# Fitting a minibinder to the sigma factor SigZ

Covering an oily surface is harder when charged side chains run through it. This site on SigZ, an RNA polymerase sigma factor from Paenibacillaceae, mixes helical leucines, isoleucines and phenylalanine with arginine, lysine and glutamate, and a 64-residue minibinder had to accommodate both chemistries. All structures and binding effects here were computed, and none was measured in a laboratory.

Target sequence: MRTQHNELFELYDQVKRFVAARVKCSTAVDDIVQNVYLKAYANLASLTDPTKIKPWVYQIARNSITDYYRLQVHKTVILDELELSVSEDSAREDFSQEVLFCMKEAIRQLPAAYHNALTLYLEGLTHKQVSESLGISLSGAKSRIQRGRERIRRKLTGCCHIEADRYGNIVDFAVKERFRRQVARE

Starting binder: SSDDLAFEKFIVELVVETVTDKLDEESREIFESAVDEFERAVNGGPSSEEKARELFREILRFLR

The predicted pose of the binder on its target:
């Protein structure tokens, strides 16, 4: 019991990052994670296999994210009844905003050397101008930009797969299966 | 700001690298046309910004 409480507490940052990758509003992230941990501690005694604590708390987190998005859909229906409509364009905008949010967070979480080099490059500086601005070699600037870029690219694919889980009820099984089949054919 | 679409352009570049080899021929032609239009809209200045954002949203659909 005490060991399980410590292990659960040590997962906090991972669970928070998991929720933050799937929920745009930072205040909502904090509320969701708080609710996850309230549920986890309240039900810890029902966990029969202590080696399953990580997948178990992540299931609670997934359920809490799904509940959050169900409430957002309900709010949208109410606004639609007040002649504030939700259209297919709004759903498309929500997806693009979630991708943008995910990518911005990925850049923010880069090691400082990669973050600093990639940020200047994205502002329009050439590799040489980045190297001069940071006081490093040209090859060093190129390496930091390339490695930073590759880390962000890998996050994009993760966001795509997690995107289906992020919305819970927004991205249905057919969309996930179509994407999986397309990847499998190649 | 002068770099309002710089991040979207970066994301489109990553999407191109991620999905192009995975698309069938018909889907790839549509995708590449959308990317070309996006890049033209980005280079078209502030008057083309809304078109660029619309194309960005369409390009991201290829991740679904």
């Amino acid at each position: 019991m005490r060991t399980q409480h410590n292990e659960l507490f040590e997962l906090y940052d991972q669970v928070k990052r998991f929720v933050a990758a799937r929920v745009k509003c930072s205040t909502a992230v904090d509320d969701i994670v708080q609710n996850v941990y309230l549920k986890a501690y309240a039900n810890l005694a029902s966990l029969t296999d202590p080696t399953k604590i990580k997948p178990w708390v992540y299931q609670i987190a997934r359920n809490s994210i799904t509940d959050y998005y169900r409430l957002q859909v309900h709010k949208t229906v109410i606004l639609d009844e007040l002649e504030l409509s939700v259209s297919e364009d709004s759903a498309r905008e929500d997806f693009s905003q979630e991708v943008l949010f995910c990518m911005k967070e990925a850049i923010r979480q880069l090691p400082a050397a990669y973050h600093n080099a990639l940020t200047l490059y994205l502002e329009g500086l050439t590799h040489k101008q980045v190297s001069e601005s940071l006081g490093i070699s040209l090859s060093g600037a190129k390496s930091r930009i390339q490695r930073g870029r590759e880390r962000i690219r890998r996050k994009l694919t993760g966001c795509c797969h997690i995107e289906a889980d992020r919305y819970g009820n927004i991205v249905d099984f057919a969309v996930k299966e179509r994407f999986r089949r397309q990847v499998a054919r190649e | 700001s002068s770099d309002d679409l710089a991040f979207e352009k970066f994301i489109v570049e990553l999407v191109v690298e991620t999905v192009t080899d995975k698309l069938d021929e018909e889907s790839r032609e549509i995708f590449e046309s959308a990317v070309d239009e996006f890049e033209r809209a980005v280079n078209g200045g502030p008057s083309s910004e809304e078109k660029a954002r619309e194309l960005f949203r369409e390009i991201l659909r290829f991740l679904r």

The binder met the site mainly through helices 1 and 3. Each variant was made from, and compared with, the incumbent, the best design so far. Mutated residues are always the binder's, and the residues they touch are the target's.

## Variant 1

Leu14 to Tyr came with Lys22 to Asn and Arg57 to Tyr. Leu14, in helix 1, had packed against Arg149, Ile152 and Arg153, Lys22 had grazed Val183, and Arg57 had rested on Arg92 and Glu93. Computed binding went down sharply, leaving no reliable pose. Tyrosine may have crowded the leucine's space, but the mutations could not be separated.

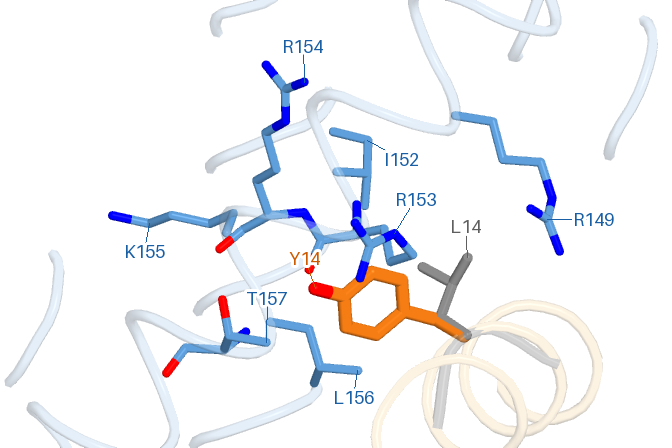
Leu14 to Tyr beside target Arg149, Ile152 and Arg153, with the old side chain gray, the new one orange and target residues blue. In every panel, a dashed line is a polar contact in that particular model; the text goes by what most predictions agree on, which may be fewer bonds.

## Variant 2

Glu17 to Leu replaced a salt-bridge partner of Arg149, while Phe56 to Tyr and Arg64 to His altered residues lying on Ser96 and Leu100, and on Phe95, respectively. The set was predicted to weaken binding greatly, and the binder could not be placed confidently. Losing the ion pair was one plausible cause.

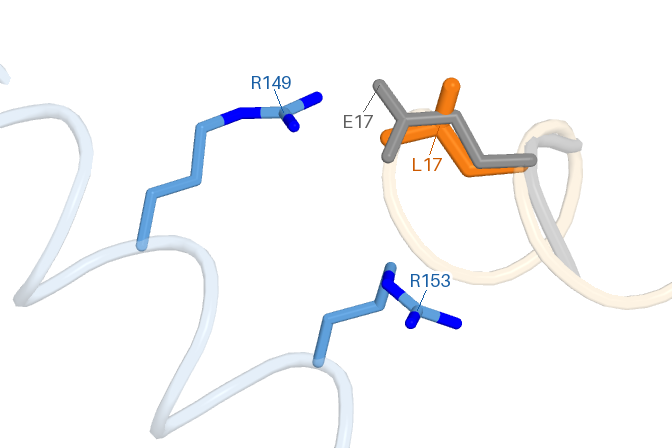
Glu17 to Leu near target Arg149 and Arg153.

## Variant 3

Leu14 to Lys changed only the residue packed against Arg149, Ile152 and Arg153. The modelled interaction got much weaker, with no trustworthy pose. Lysine probably brought a positive charge between two arginines, where leucine had offered plain hydrocarbon.

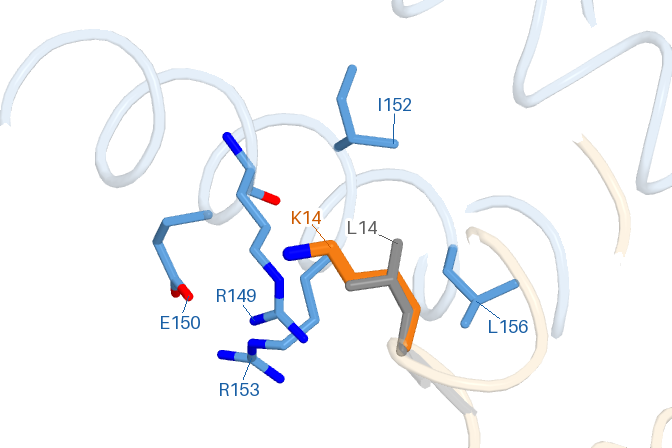
Leu14 to Lys among target Arg149, Ile152 and Arg153.

## Variant 4

Glu13 to Met, Arg61 to Ile and Leu63 to Asn were combined. Glu13 had brushed Arg149, Arg61 had sat near the like-charged Arg92, and Leu63 had covered Leu156 and Cys160. This was predicted to be strongly deleterious, and no convincing complex emerged. A polar amide may have suited Leu156 poorly, though any of the mutations could have contributed.

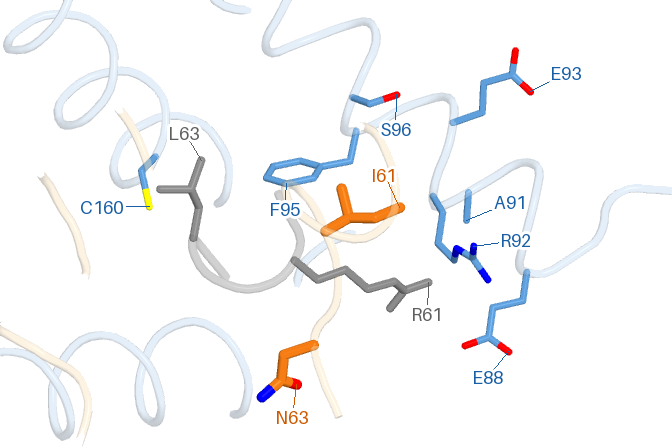
Leu63 to Asn and Arg61 to Ile, with target Arg92, Phe95 and Cys160.

## Variant 5

Glu13 to Arg reversed a helix 1 charge at the fringe of Arg149. It was predicted to impair binding severely, and the pose became uncertain. Direct contact had been slight, but charges act at a distance, so repulsion from Arg149 was a reasonable explanation.

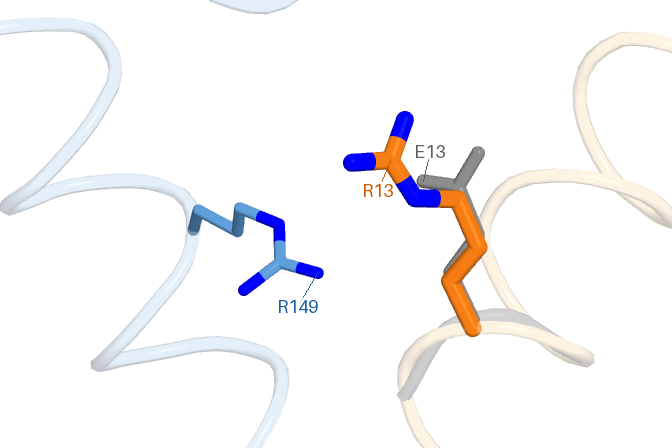
Glu13 to Arg beside target Arg149.

## Variant 6

Lys22 to Val altered a glancing contact with Val183, and Leu63 to His altered the end of helix 3, over Leu156 and Cys160. Computed binding fell steeply, without a dependable pose. Suspicion again fell on a polar group at position 63, although it was not tested alone.

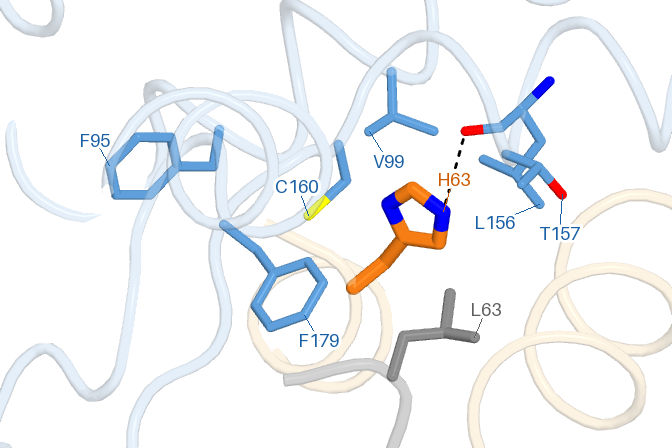
Leu63 to His near target Val99, Leu156 and Cys160.

## Variant 7

Arg61 to Met removed a helix 3 charge that had lain close to Arg92. The mutation was predicted to strengthen binding, and this variant became the incumbent. Met61 packed against Arg22 and Arg92, while binder Arg57 gained Ser96 and binder Glu8 left Leu100. Methionine probably relieved repulsion while remaining long enough to lie along the arginines.

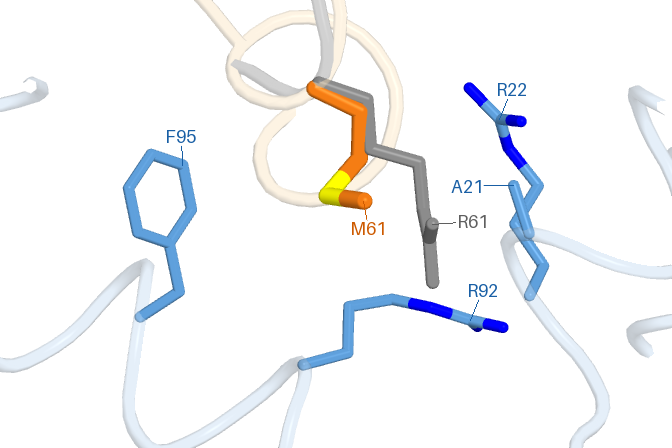
Arg61 to Met with target Arg22, Arg92 and Phe95.

## Variant 8

Ser33 to Gly trimmed a helix 2 residue that had only skimmed Arg62. It was predicted to be neutral and was not kept. The pose shifted and glycine made no lasting contact, suggesting that the serine had contributed little.

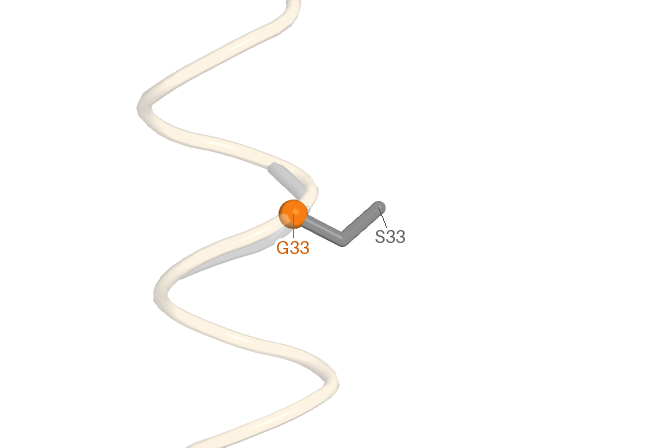
Ser33 to Gly, with no target residue near enough to draw.

## Variant 9

Thr18 to Met, Glu54 to Ser and Leu63 to Ser came together. Thr18 had lightly touched Arg153, Leu156 and Thr157, Glu54 had grazed Thr66, and Leu63 had packed on Leu156 and Cys160. The modelled interaction got far weaker. In a shifted pose all the new side chains made only marginal contact, and binder Glu13 and Glu58 lost salt bridges to Arg149 and Arg92. Uncovering Leu156 may have been part of the cost.

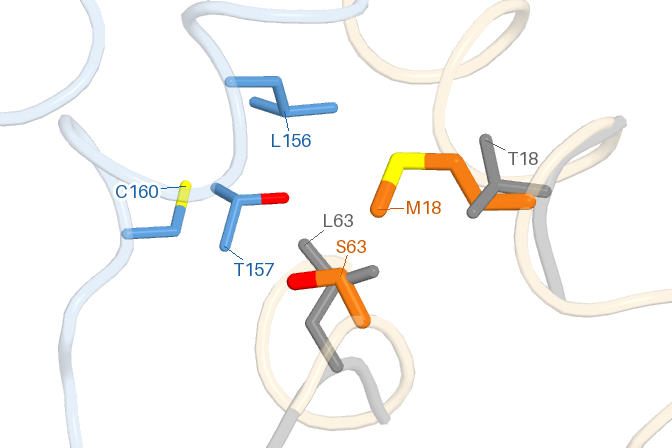
Leu63 to Ser and Thr18 to Met near target Leu156, Thr157 and Cys160.

## Variant 10

Phe7 to Lys replaced the helix 1 ring seated among Leu100, Met103, Lys104 and Ile107. Computed binding went down. Lysine kept Lys104 and Ile107 but lost Leu100 and Met103, and although binder Asp4 now paired with Lys104, binder Glu58 parted from Arg92. A slender, charged chain apparently could not stand in for the ring.

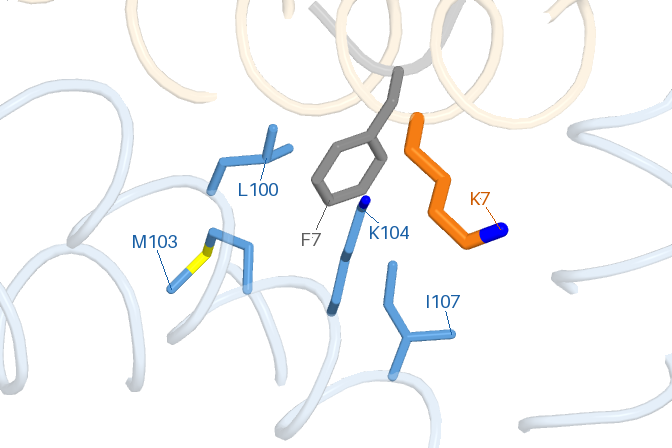
Phe7 to Lys against target Leu100, Met103, Lys104 and Ile107.

## Variant 11

Ala6 to Thr and Thr18 to Ser changed light contacts, the first with Leu122 and the second with Arg153, Leu156 and Thr157. Arg57 to Phe replaced a residue that had packed on Ser96 and salt-bridged Glu93. Together they were predicted to improve binding, giving a new incumbent.

The pose moved, Phe57 settled against Arg92 and Phe95, and Ser18 hydrogen-bonded to Arg153, while Thr6 stayed peripheral. Binder Ile11 also reached Leu156, and binder Met61 reached Ala164. Both the aromatic packing and the hydrogen bond may have helped, but neither was isolated.

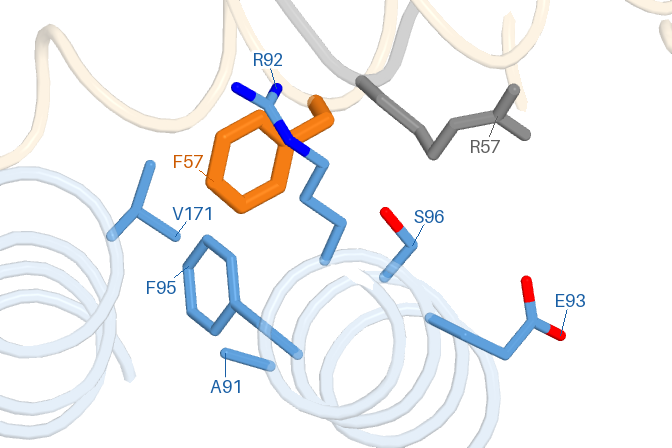
Arg57 to Phe beside target Arg92, Glu93 and Phe95.

## Variant 12

Phe10 to Tyr and Phe56 to His altered rings lying on Leu118, Leu122 and Arg149, and on Ser96 and Leu100, respectively. Glu58 to Asp shortened a salt-bridge partner of Arg92. The combination was predicted to be highly deleterious, with no credible pose. Polar atoms against leucines or a stretched ion pair could each have been responsible.

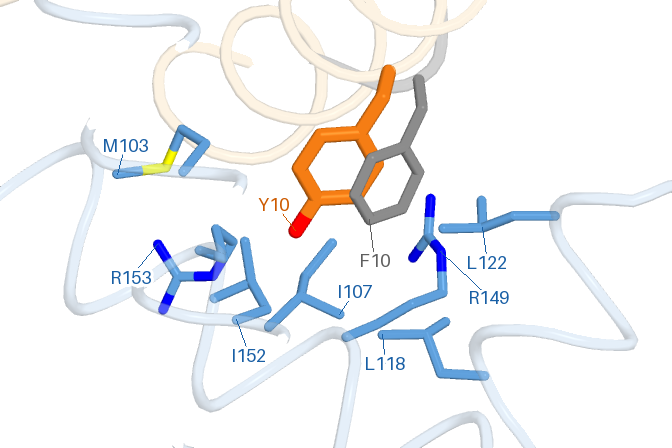
Phe10 to Tyr near target Leu118, Leu122 and Arg149.

## Variant 13

Phe57 to Leu exchanged the ring on Arg92 and Phe95 for a branched chain. Computed binding dropped markedly. Leucine touched the same residues, but the pose shifted, binder Glu58 lost its bridge to Arg92, and binder Met61 and Arg64 left Ala164. Hydrophobicity alone seemed insufficient, and the ring's broad, flat face probably mattered.

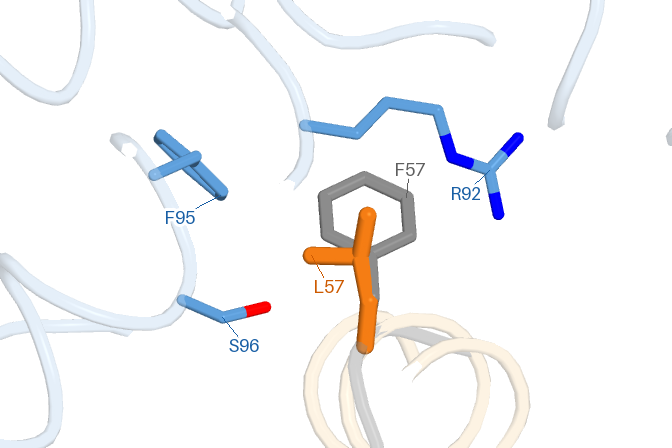
Phe57 to Leu against target Arg92 and Phe95.

## Variant 14

Leu63 to Met changed a residue that packed on Leu156 and made a backbone hydrogen bond to His161. It was predicted to weaken binding. Methionine kept both and added Thr157 and Cys160, but binder Ile11, Met61 and Arg64 lost Leu156, Ala164 and Asp165, respectively. Compact leucine perhaps let its neighbours seat better.

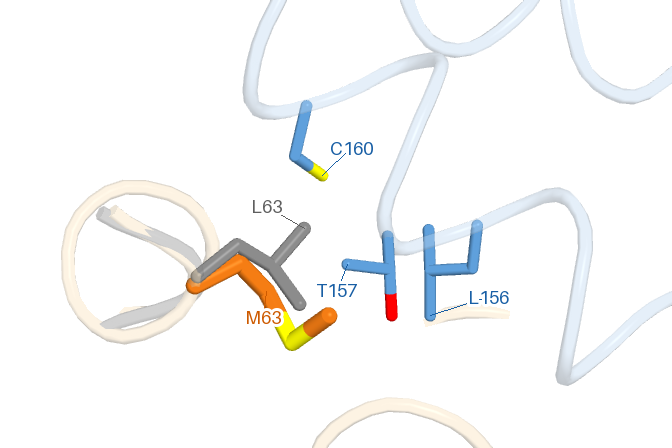
Leu63 to Met with target Leu156, Thr157 and Cys160.

## Variant 15

Phe7 to Tyr added a hydroxyl to the ring among Leu100, Met103, Lys104 and Ile107, and Met61 to Glu replaced a residue on Phe95 and Ala164. The modelled interaction got substantially weaker. The pose shifted, Tyr7 missed Met103, Glu61 only grazed Ala21 and Phe95, and binder Ser18 lost its hydrogen bond. Either mutation may have put polarity where hydrocarbon fitted better.

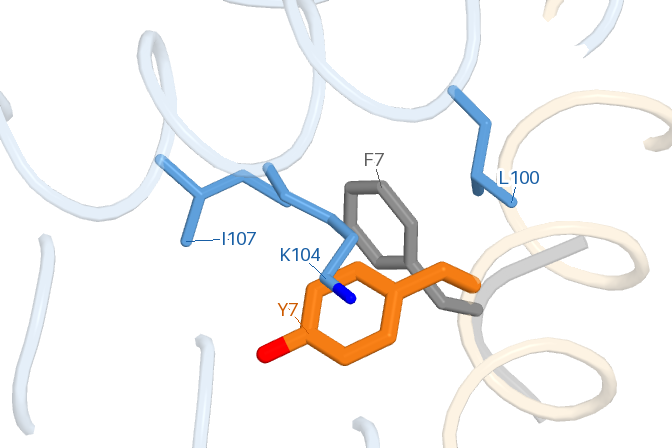
Phe7 to Tyr beside target Leu100, Lys104 and Ile107.

## Variant 16

Glu13 to Trp replaced an acid that by now formed a salt bridge with Arg149. It was predicted to impair binding greatly, and no pose was secure. As with arginine at this position, the likely cost was losing the negative charge, perhaps compounded by bulk.

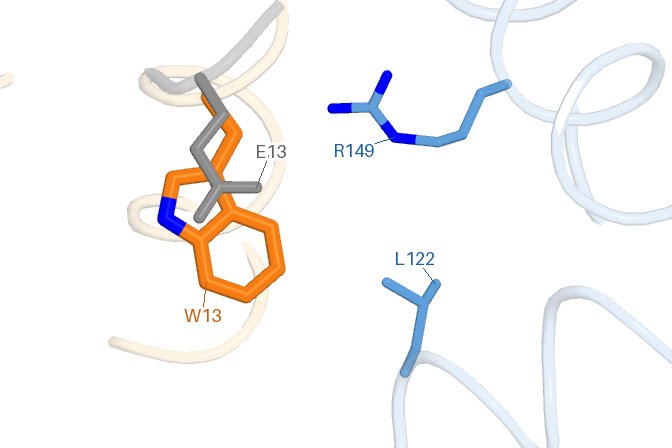
Glu13 to Trp near target Leu122 and Arg149.

## Variant 17

Glu8 to Met changed a helix 1 residue resting on Leu100, and Gly44 to Ala changed a helix 2 residue with no persistent target contact. Computed binding went up, and the pair was carried forward.

Met8 stayed on Leu100 and Ala44 remained off the interface. In the shifted pose, binder Asp4 and Arg53 bridged to Lys104 and Glu93, and binder Leu14 gained Leu156, although contacts with Ala164 and Asp165 were lost. Methionine may have matched Leu100 better, or alanine may have steadied its helix.

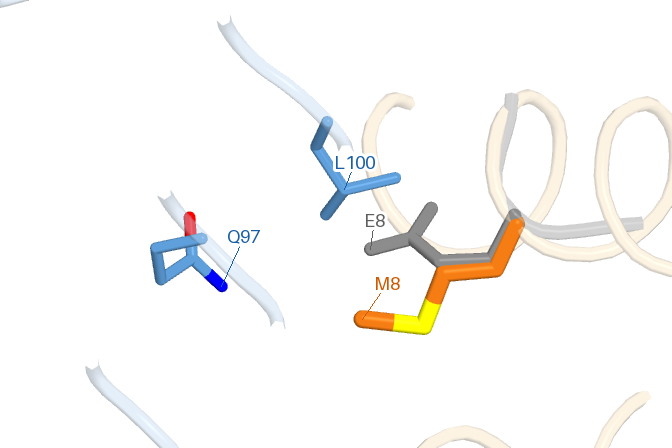
Glu8 to Met beside target Gln97 and Leu100.

## Variant 18

Ser48 to Gly altered a loop residue away from the target, and Arg64 to Gln shortened the terminal side chain lying on Ile162 and Ile170. The pair was predicted to weaken binding severely. Gln64 merely brushed Cys160 and His161, binder Met61 lost both isoleucines, and binder Phe57 lost Phe173. Arginine's long stem may have held this end in place, though a looser loop could also have mattered.

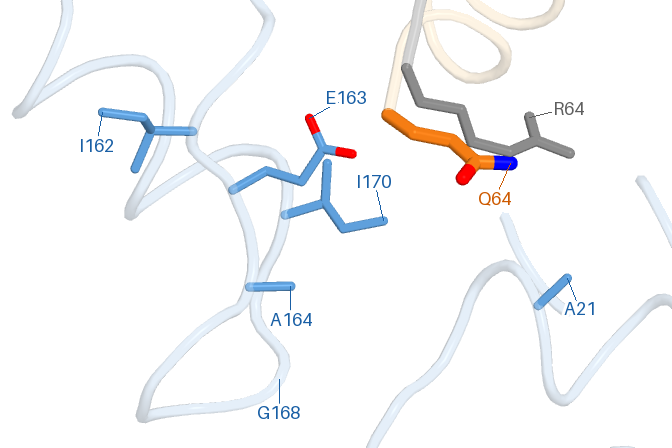
Arg64 to Gln near target Ile162, Ala164 and Ile170.

## What the target wants

Variant 17 was the best overall, with a confidently modelled interface and far stronger predicted binding than the start. It carried Ala6 to Thr, Glu8 to Met, Thr18 to Ser, Gly44 to Ala, Arg57 to Phe and Arg61 to Met.

Final binder: SSDDLTFMKFIVELVVESVTDKLDEESREIFESAVDEFERAVNAGPSSEEKARELFFEILMFLR

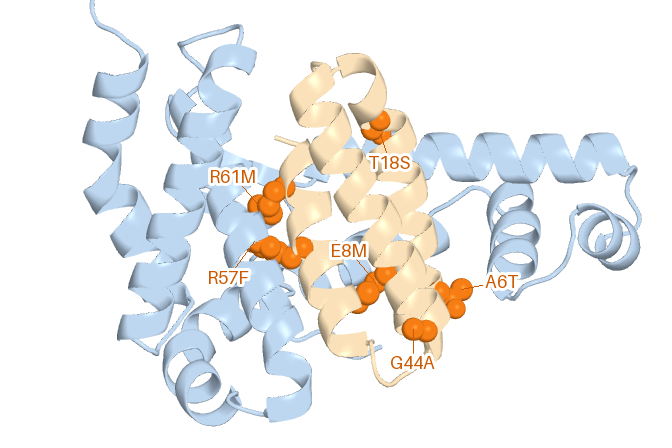
The final complex, with the target pale blue, the binder pale orange and side chains differing from the start as orange spheres.

On binder helix 1, the predictions favored Phe7 against target Leu100, Met103 and Ile107, and uncharged Leu14 against Ile152 and Arg153. Binder Phe10, Ile11 and Met8 completed the nonpolar face. Acids at binder positions 13 and 17 paired with target Arg149, and binder Ser18 hydrogen-bonded to Arg153.

On helix 3, they favored an aromatic ring at 57 against target Arg92 and Phe95, methionine at 61 against Phe95 and the strand isoleucines, and leucine at 63 on Leu156. Binder Phe56, Leu60 and Arg64 extended the packing, and binder Glu58 paired with Arg92.

The predictions argued against positive charge at binder positions 7, 13, 14 and 61, and against leucine at 57 or methionine at 63. Polar replacements at 10, 56 and 63 also looked unfavorable, though they were only tried alongside other mutations.